# Mutations in a minibinder against NAD(P)H dehydrogenase subunit J

The target is NAD(P)H dehydrogenase subunit J from Actinomycetota.

Target sequence: MSTSEILYVERANYLATIADLKSQGYEMCVDVTAVDYLTHMGRQLPDGIVPQRYEVVVMLLSLAKRSRVRIRVQVSEDDPTIETLFFLYPGCEAMEREVYDLMGIKFVNHPDLTRILMPQDWEGHPLRKDYSVGAVPVQFKSVNGAG

Starting binder sequence: MSFLEKVRKVLLDLVKEHLSDKIKNIEDFKIEFKNNDPDYVQATLTKGGKKAIARMASFFDDDGKLYIDVFHNIYIDFETGFAGSYTLFGFYYN

Predicted structure:
Amino acid sequence: MSTSEILYVERANYLATIADLKSQGYEMCVDVTAVDYLTHMGRQLPDGIVPQRYEVVVMLLSLAKRSRVRIRVQVSEDDPTIETLFFLYPGCEAMEREVYDLMGIKFVNHPDLTRILMPQDWEGHPLRKDYSVGAVPVQFKSVNGAG
Amino acid sequence: MSFLEKVRKVLLDLVKEHLSDKIKNIEDFKIEFKNNDPDYVQATLTKGGKKAIARMASFFDDDGKLYIDVFHNIYIDFETGFAGSYTLFGFYYN
Repeated sequence: MSTSEILYVERANYLATIADLKSQGYEMCVDVTAVDYLTHMGRQLPDGIVPQRYEVVVMLLSLAKRSRVRIRVQVSEDDPTIETLFFLYPGCEAMEREVYDLMGIKFVNHPDLTRILMPQDWEGHPLRKDYSVGAVPVQFKSVNGAG
Repeated sequence: MSFLEKVRKVLLDLVKEHLSDKIKNIEDFKIEFKNNDPDYVQATLTKGGKKAIARMASFFDDDGKLYIDVFHNIYIDFETGFAGSYTLFGFYYN
């Protein structure tokens, strides 16, 4: 039976913590995503965790242990950056590009951090809560589409 | 049916179930699978100005039941500018 654990990790400790989890047998990175809390009120975070606008969420899996770890990292609006996991988990390459493309979080040292889902000339990051869908050609219903 | 074919079918069934308000007829979409690993499957679905990405990490347990560690999808409609993302964690598929 699979088990799961949630770890809240400071951005400064992100790469070291995940490298340590890999050495403990978490051989697969199966998800890298982000959440924009701009419009969310009443977040429940553990004592000592300062809430930020963005949260990067990483799921690591150990097949041998039948367990998974979800890592949650607060990422600030004024410096929306986090280290790449590419050199620990090359399979994260595309997922990090998706987060950059749709949310605008930069993965420092990523070997090719370019858009992968939106066209290269697309303006803005559509999963952000303040993304303006109908700012100029309103089709109207200027619907903000962050899920 | 191979394990890969089974998990690919499960991935598409989850897309039908959880994106039913955006993808009315999945058979109208062009579907491309990105890899051949049954432990981790990914598909891209496209139709006109609509795109979805779906990913699933899963394994068969000792009893032969399929456990899904994560199902993650992204949906984009370029015509309206809508983008959405949706993730489910840790459940058995029946």

All structures and binding outcomes described here are computational predictions, and none comes from an assay.

## A57R+V70I

According to the prediction, A57R+V70I makes the binder worse at holding the target than the parent sequence (the best design so far, initially the starting one). Arg57 adds contact with target Met28, but Ile70 loses target Val30. The binder shifts and its Tyr40 also leaves Val30, suggesting that this patch accommodates the added bulk poorly.

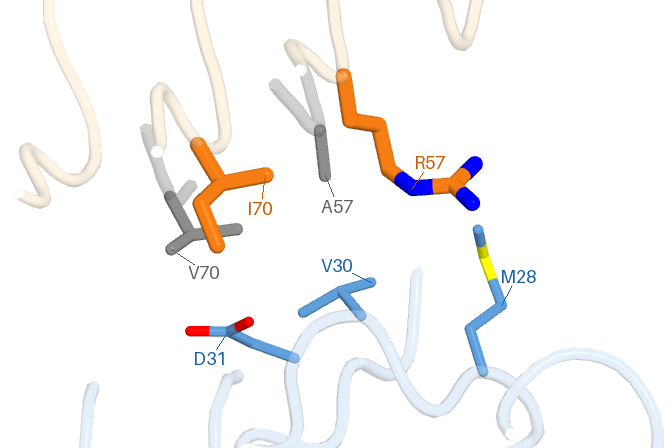
V70I and A57R near target Met28, Val30 and Asp31, with old side chains gray, new ones orange and target residues blue. In every panel, a dashed line is a polar contact in that particular model; a bond that most other predictions lack is treated as absent in the text.

## Y40Q+I76K

Built from the parent sequence, Y40Q+I76K is predicted to be much the weaker binder, and it cannot be placed reliably. In the parent, Tyr40 rests on target Val30, and Ile76 on target Leu117 and Met118. A polar amide and a charged amine are probably poor partners for these nonpolar surfaces.

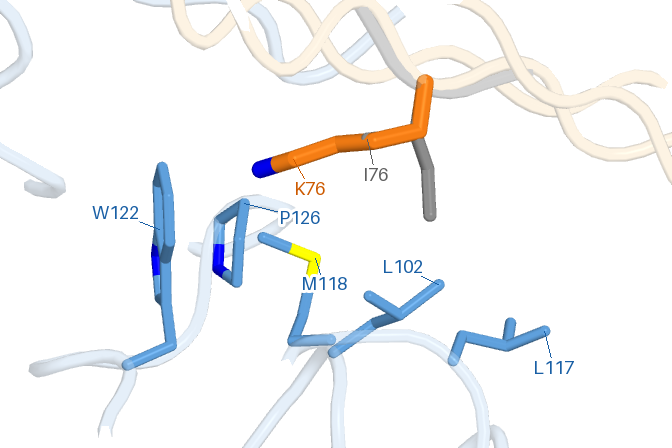
I76K laid onto the parent's pose, near target Leu102, Leu117 and Met118.

## H72R+A83P

Variant H72R+A83P is modelled as a compromised binder. Arg72 forms salt bridges with target Asp31 and Glu98 and a hydrogen bond to Thr33, whereas histidine engages only Asp31. Pro83, however, loses alanine's contact with target Leu127. Proline lacks a backbone NH for strand pairing, a cost that may outweigh the new bonds.

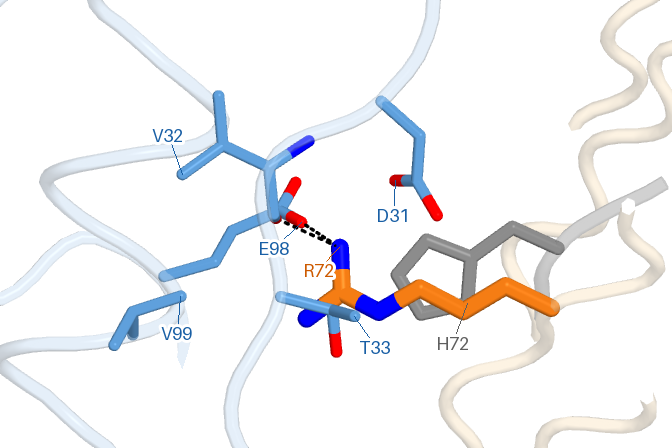
H72R beside target Asp31, Thr33 and Glu98.

## N36L+F78T

In silico, N36L+F78T should greatly raise affinity, and both mutations are carried forward. Binder position 36 has no persistent target contact before or after. In a binder loop, Phe78 covers target Met118, Pro119 and Trp122, while Thr78 keeps only Pro119. Elsewhere, binder Asp37, Lys51 and Asp69 gain contacts with target Met28, Leu117 and Ser2, respectively. The smaller loop residue may let the sheet settle better, although an indirect effect of Leu36 is also possible.

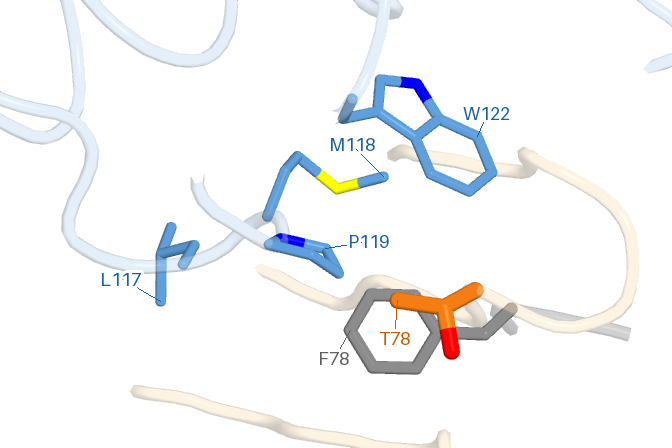
F78T beside target Met118, Pro119 and Trp122.

## K51E+Y67F+A83F

The predicted affinity of K51E+Y67F+A83F comes out far behind the parent sequence, with no dependable binding geometry. In the parent, Lys51 meets target Leu117, Tyr67 meets target Met1, and Ala83 sits against target Pro126 and Leu127. Phenylalanine may be too large for the alanine's site, though the charge reversal or lost hydroxyl could also matter.

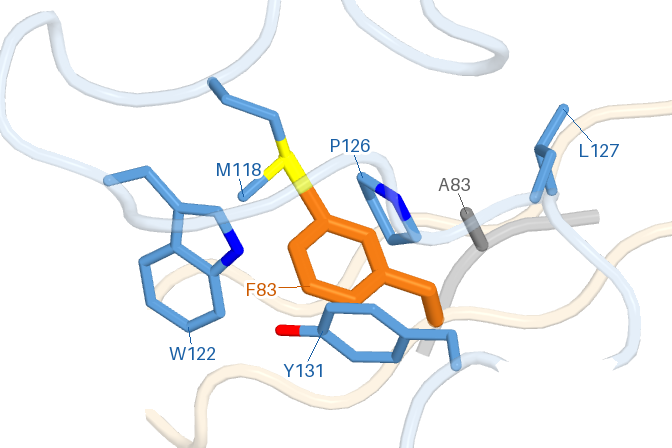
A83F near target Trp122, Pro126 and Leu127.

## D69L+I76V+Y92I

The prediction is that D69L+I76V+Y92I makes the binder far worse at holding the target, leaving its placement uncertain. Leucine cannot reproduce Asp69's hydrogen bond to target Ser2 or its salt bridge with target Arg68, a plausible cause. The variant also alters residues that contact target Leu102 and Met118 (Ile76) and target Met1 (Tyr92).

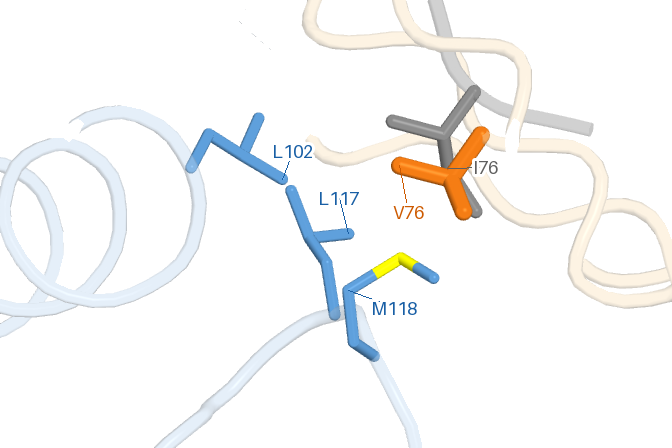
I76V near target Leu102, Leu117 and Met118.

## T80L+S85F+T87Q

Relative to the parent sequence, T80L+S85F+T87Q is expected to be a far weaker binder, and no reliable complex emerges. Binder Thr80 and Ser85 only graze the target, while Thr87 hydrogen-bonds to target Asp31. Larger side chains at 85 and 87 may crowd this face of the strand.

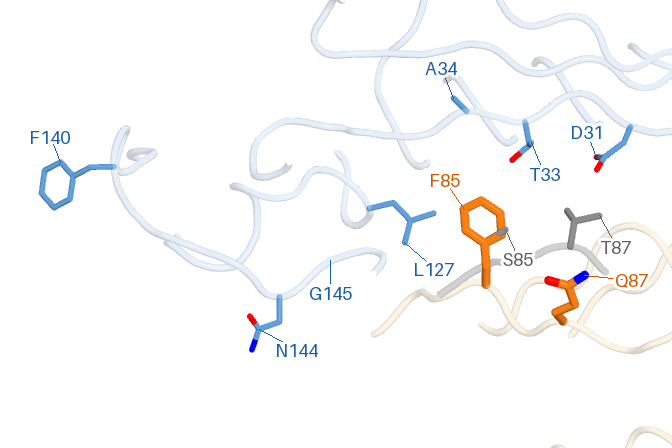
S85F and T87Q near target Asp31, Thr33 and Leu127.

## D39I+T80Q

Variant D39I+T80Q behaves computationally as a poorer binder. Loop residue Ile39 lies against target Met28 and Leu63, where aspartate only skims Leu63, and position 80 remains peripheral. The binder shifts, however, separating its Tyr40 from Met28 and its Lys51 from target Leu117. The new hydrophobic contact seems to come at the expense of existing ones.

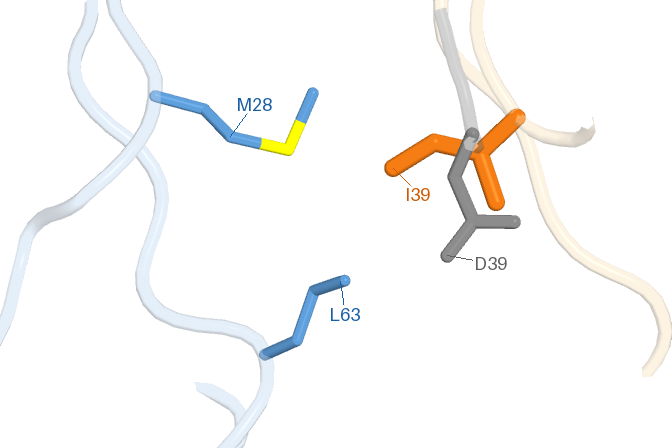
D39I beside target Met28 and Leu63.

## F59Y+T78K+S85D

In silico, F59Y+T78K+S85D should sharply lower affinity, and the bound arrangement is unresolved. The mutations put charges where binder Thr78 meets target Pro119 and where Ser85 brushes target Leu127 and Phe140, which may be unfavorable beside nonpolar groups. Binder Phe59 makes only marginal contacts in the parent.

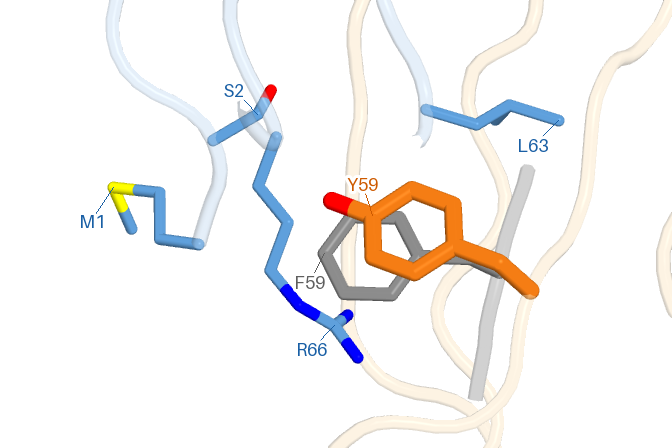
F59Y near target Met1, Ser2 and Arg66.

## F59R+I76W

The computed affinity of F59R+I76W falls far behind the parent sequence, without a trustworthy pose. Tryptophan may overfill the space Ile76 occupies against target Leu102 and Met118, and Arg59 could be repelled by target Arg66.

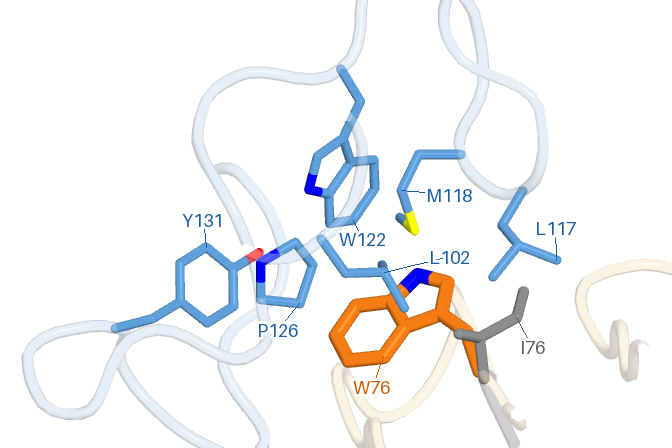
I76W among target Leu102, Leu117, Met118 and Trp122.

## D37I+F59D+S85N

According to the prediction, D37I+F59D+S85N greatly weakens the binder's hold. Ile37 retains contact with target Met28, Asn85 stays marginal, and Asp59 gains a salt bridge with target Arg68. The binder moves, and its Tyr40 and Ala57 lose target Met28 and Val30, respectively. The added charge pair apparently cannot compensate.

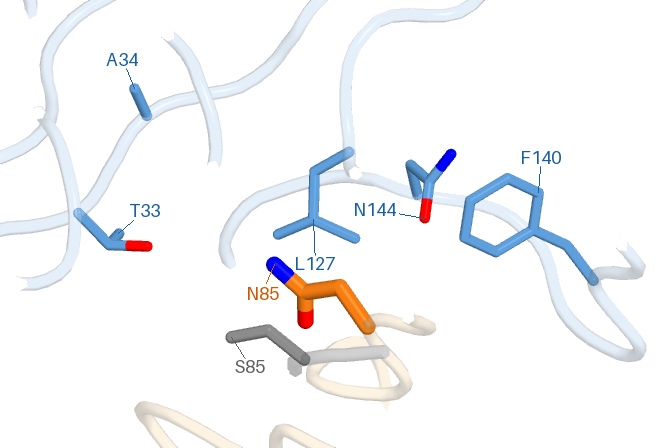
S85N near target Thr33, Ala34 and Leu127.

## I53V+I76V+G84A

Built from the parent sequence, I53V+I76V+G84A is predicted to be the stronger binder and becomes the new parent. Val53 largely withdraws from target Leu117, while Val76 picks up that residue and keeps target Leu102 and Met118. Ala84 makes little contact. The pose adjusts, and binder Tyr67 gains a hydrogen bond to target Arg68. Shorter side chains may seat the sheet better, and Val76 alone is unlikely to explain the D69L+I76V+Y92I result.

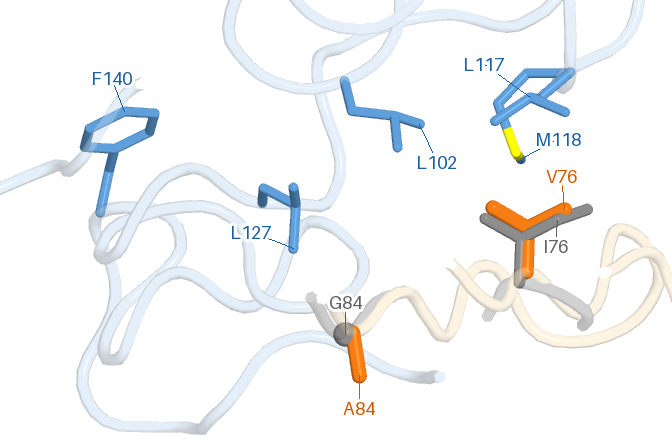
I76V and G84A near target Leu102, Leu117, Met118 and Leu127.

## V53N+G81I

Variant V53N+G81I is modelled as a severely compromised binder with no well-defined position on the target. Binder Gly81 lies close to target Met118, Trp122, Pro126 and Tyr131, where isoleucine may not fit. Asn53 also brings a polar group near target Leu117.

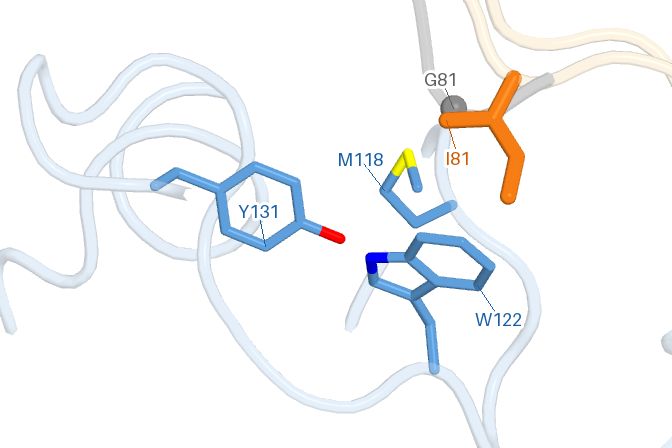
G81I near target Met118, Trp122 and Tyr131.

## S85Q+T87L+G90D

In silico, S85Q+T87L+G90D should lower affinity considerably. Gln85 gains hydrogen bonds to target Thr33 and the Ala34 backbone, and Asp90 pairs with target Arg70. Leu87, however, gives up threonine's hydrogen bond to target Asp31. The binder also shifts and sheds contacts with target Met28, Val30 and Arg68, which may outweigh the gains.

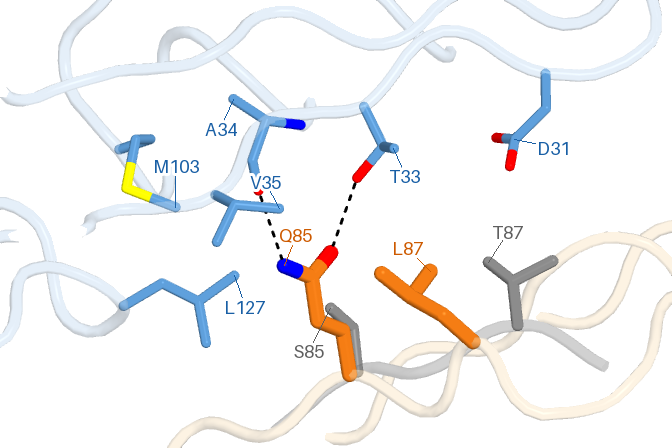
S85Q and T87L beside target Asp31, Thr33 and Ala34.

## Y40M+A83T

Set against the parent sequence, the predicted affinity of Y40M+A83T comes out far behind. Met40 still touches target Val30 but lacks tyrosine's hydrogen bond to that residue's backbone and its contact with target Met28. Thr83 preserves alanine's contacts, so losing the tyrosine is the likelier cause, although it is not isolated.

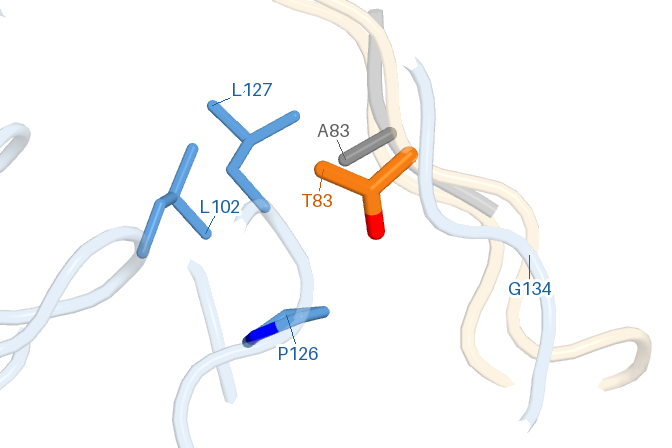
A83T beside target Pro126 and Leu127.

## K51F+H72Q

K51F+H72Q is predicted to make the binder much worse at holding the target. Phe51 engages target Leu117 more fully than lysine does, while Gln72 exchanges histidine's contact with target Asp31 for a hydrogen bond to target Thr33. Binder Asp69 loses target Leu61. These modest changes do not readily explain so large a decline.

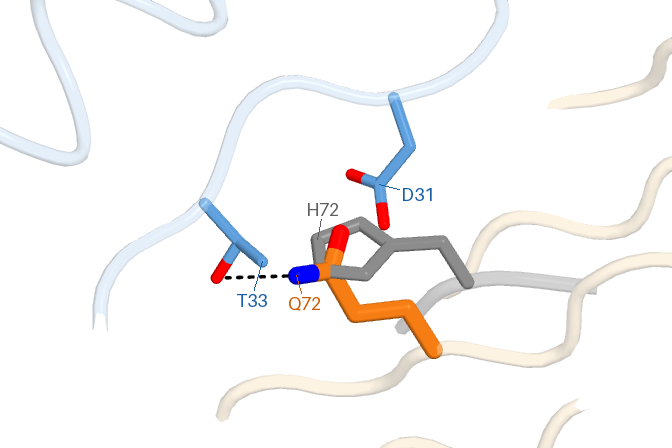
H72Q beside target Asp31 and Thr33.

## K51T+I74K+E79K

The K51T+I74K+E79K variant is expected to bind more strongly than the parent sequence, and all three mutations are kept. Ile74 contacts target Glu98 and Leu117, whereas Lys74 lies along target Glu98 and Leu102 and forms a salt bridge with the glutamate. Thr51 remains marginal and Lys79 has no lasting contact. Binder His72 also gains a hydrogen bond to the target Val30 backbone. Lys74 is the most plausible contributor, since its aliphatic stem and charged tip suit this mixed surface.

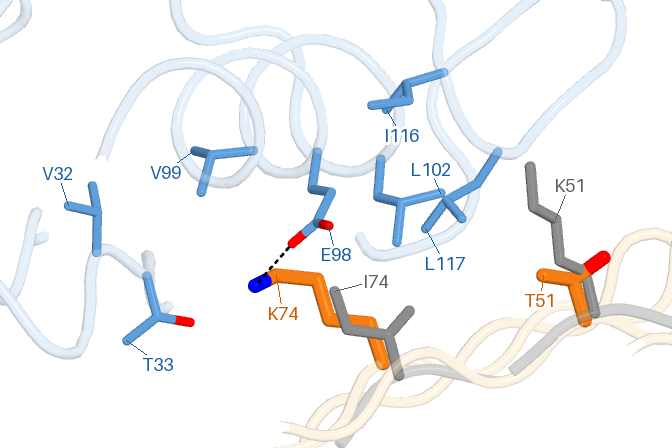
I74K and K51T near target Glu98, Leu102 and Leu117.

## D77N+S85Q

Variant D77N+S85Q is modelled as roughly equivalent to the parent sequence and is not adopted. Binder position 77 stays out of steady contact. Gln85 again hydrogen-bonds to target Thr33 and Ala34, but Thr87 loses its bond to target Asp31 and His72 leaves target Met95, so gains and losses may cancel.

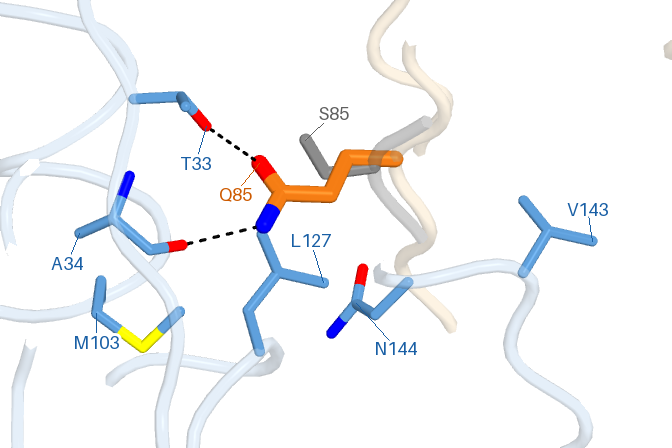
S85Q beside target Thr33, Ala34 and Leu127.

## N36L+K51T+I53V+I74K+I76V+F78T+E79K+G84A

The best design overall combines N36L+F78T, I53V+I76V+G84A and K51T+I74K+E79K. It is predicted to bind far better than the starting design, and its interface is modelled with confidence.

Final binder sequence: MSFLEKVRKVLLDLVKEHLSDKIKNIEDFKIEFKNLDPDYVQATLTKGGKTAVARMASFFDDDGKLYIDVFHNKYVDTKTGFAASYTLFGFYYN

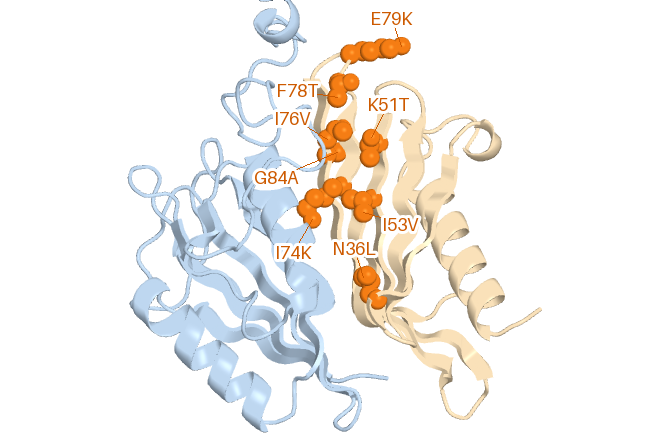
The whole final complex, with the target pale blue, the binder pale orange and side chains that differ from the start as orange spheres.

## What the predictions favor

The predictions favor a binder sheet that joins hydrophobic patches on the target through well-placed polar contacts. Because every variant carries several mutations, preferences at single positions are inferences.

Around target Met28 and Val30, the favored residues are Tyr40, which offers both a ring and a hydrogen bond, and the compact Ala57 and Val70. Binder Phe89 covers target Met59 and Arg70. The target surface formed by Leu102, Leu117, Met118, Pro119, Pro126 and Leu127 suits small, uncharged side chains: Val53, Val76, Thr78 and Ala83.

The target's charged residues call for complementary partners. Target Glu98 pairs with binder Arg55 and Lys74, target Arg68 with Asp69 and Tyr67, and target Asp31 with His72 and Thr87.

The predictions argue against bulk or charge at binder position 76, enlargement at 81 or 83, and replacement of Tyr40, Phe59, Asp69, His72 or Thr87. They also caution against adding a salt bridge or hydrophobic contact that disturbs the existing fit at target Met28 and Val30, since such variants repeatedly have lower predicted affinity.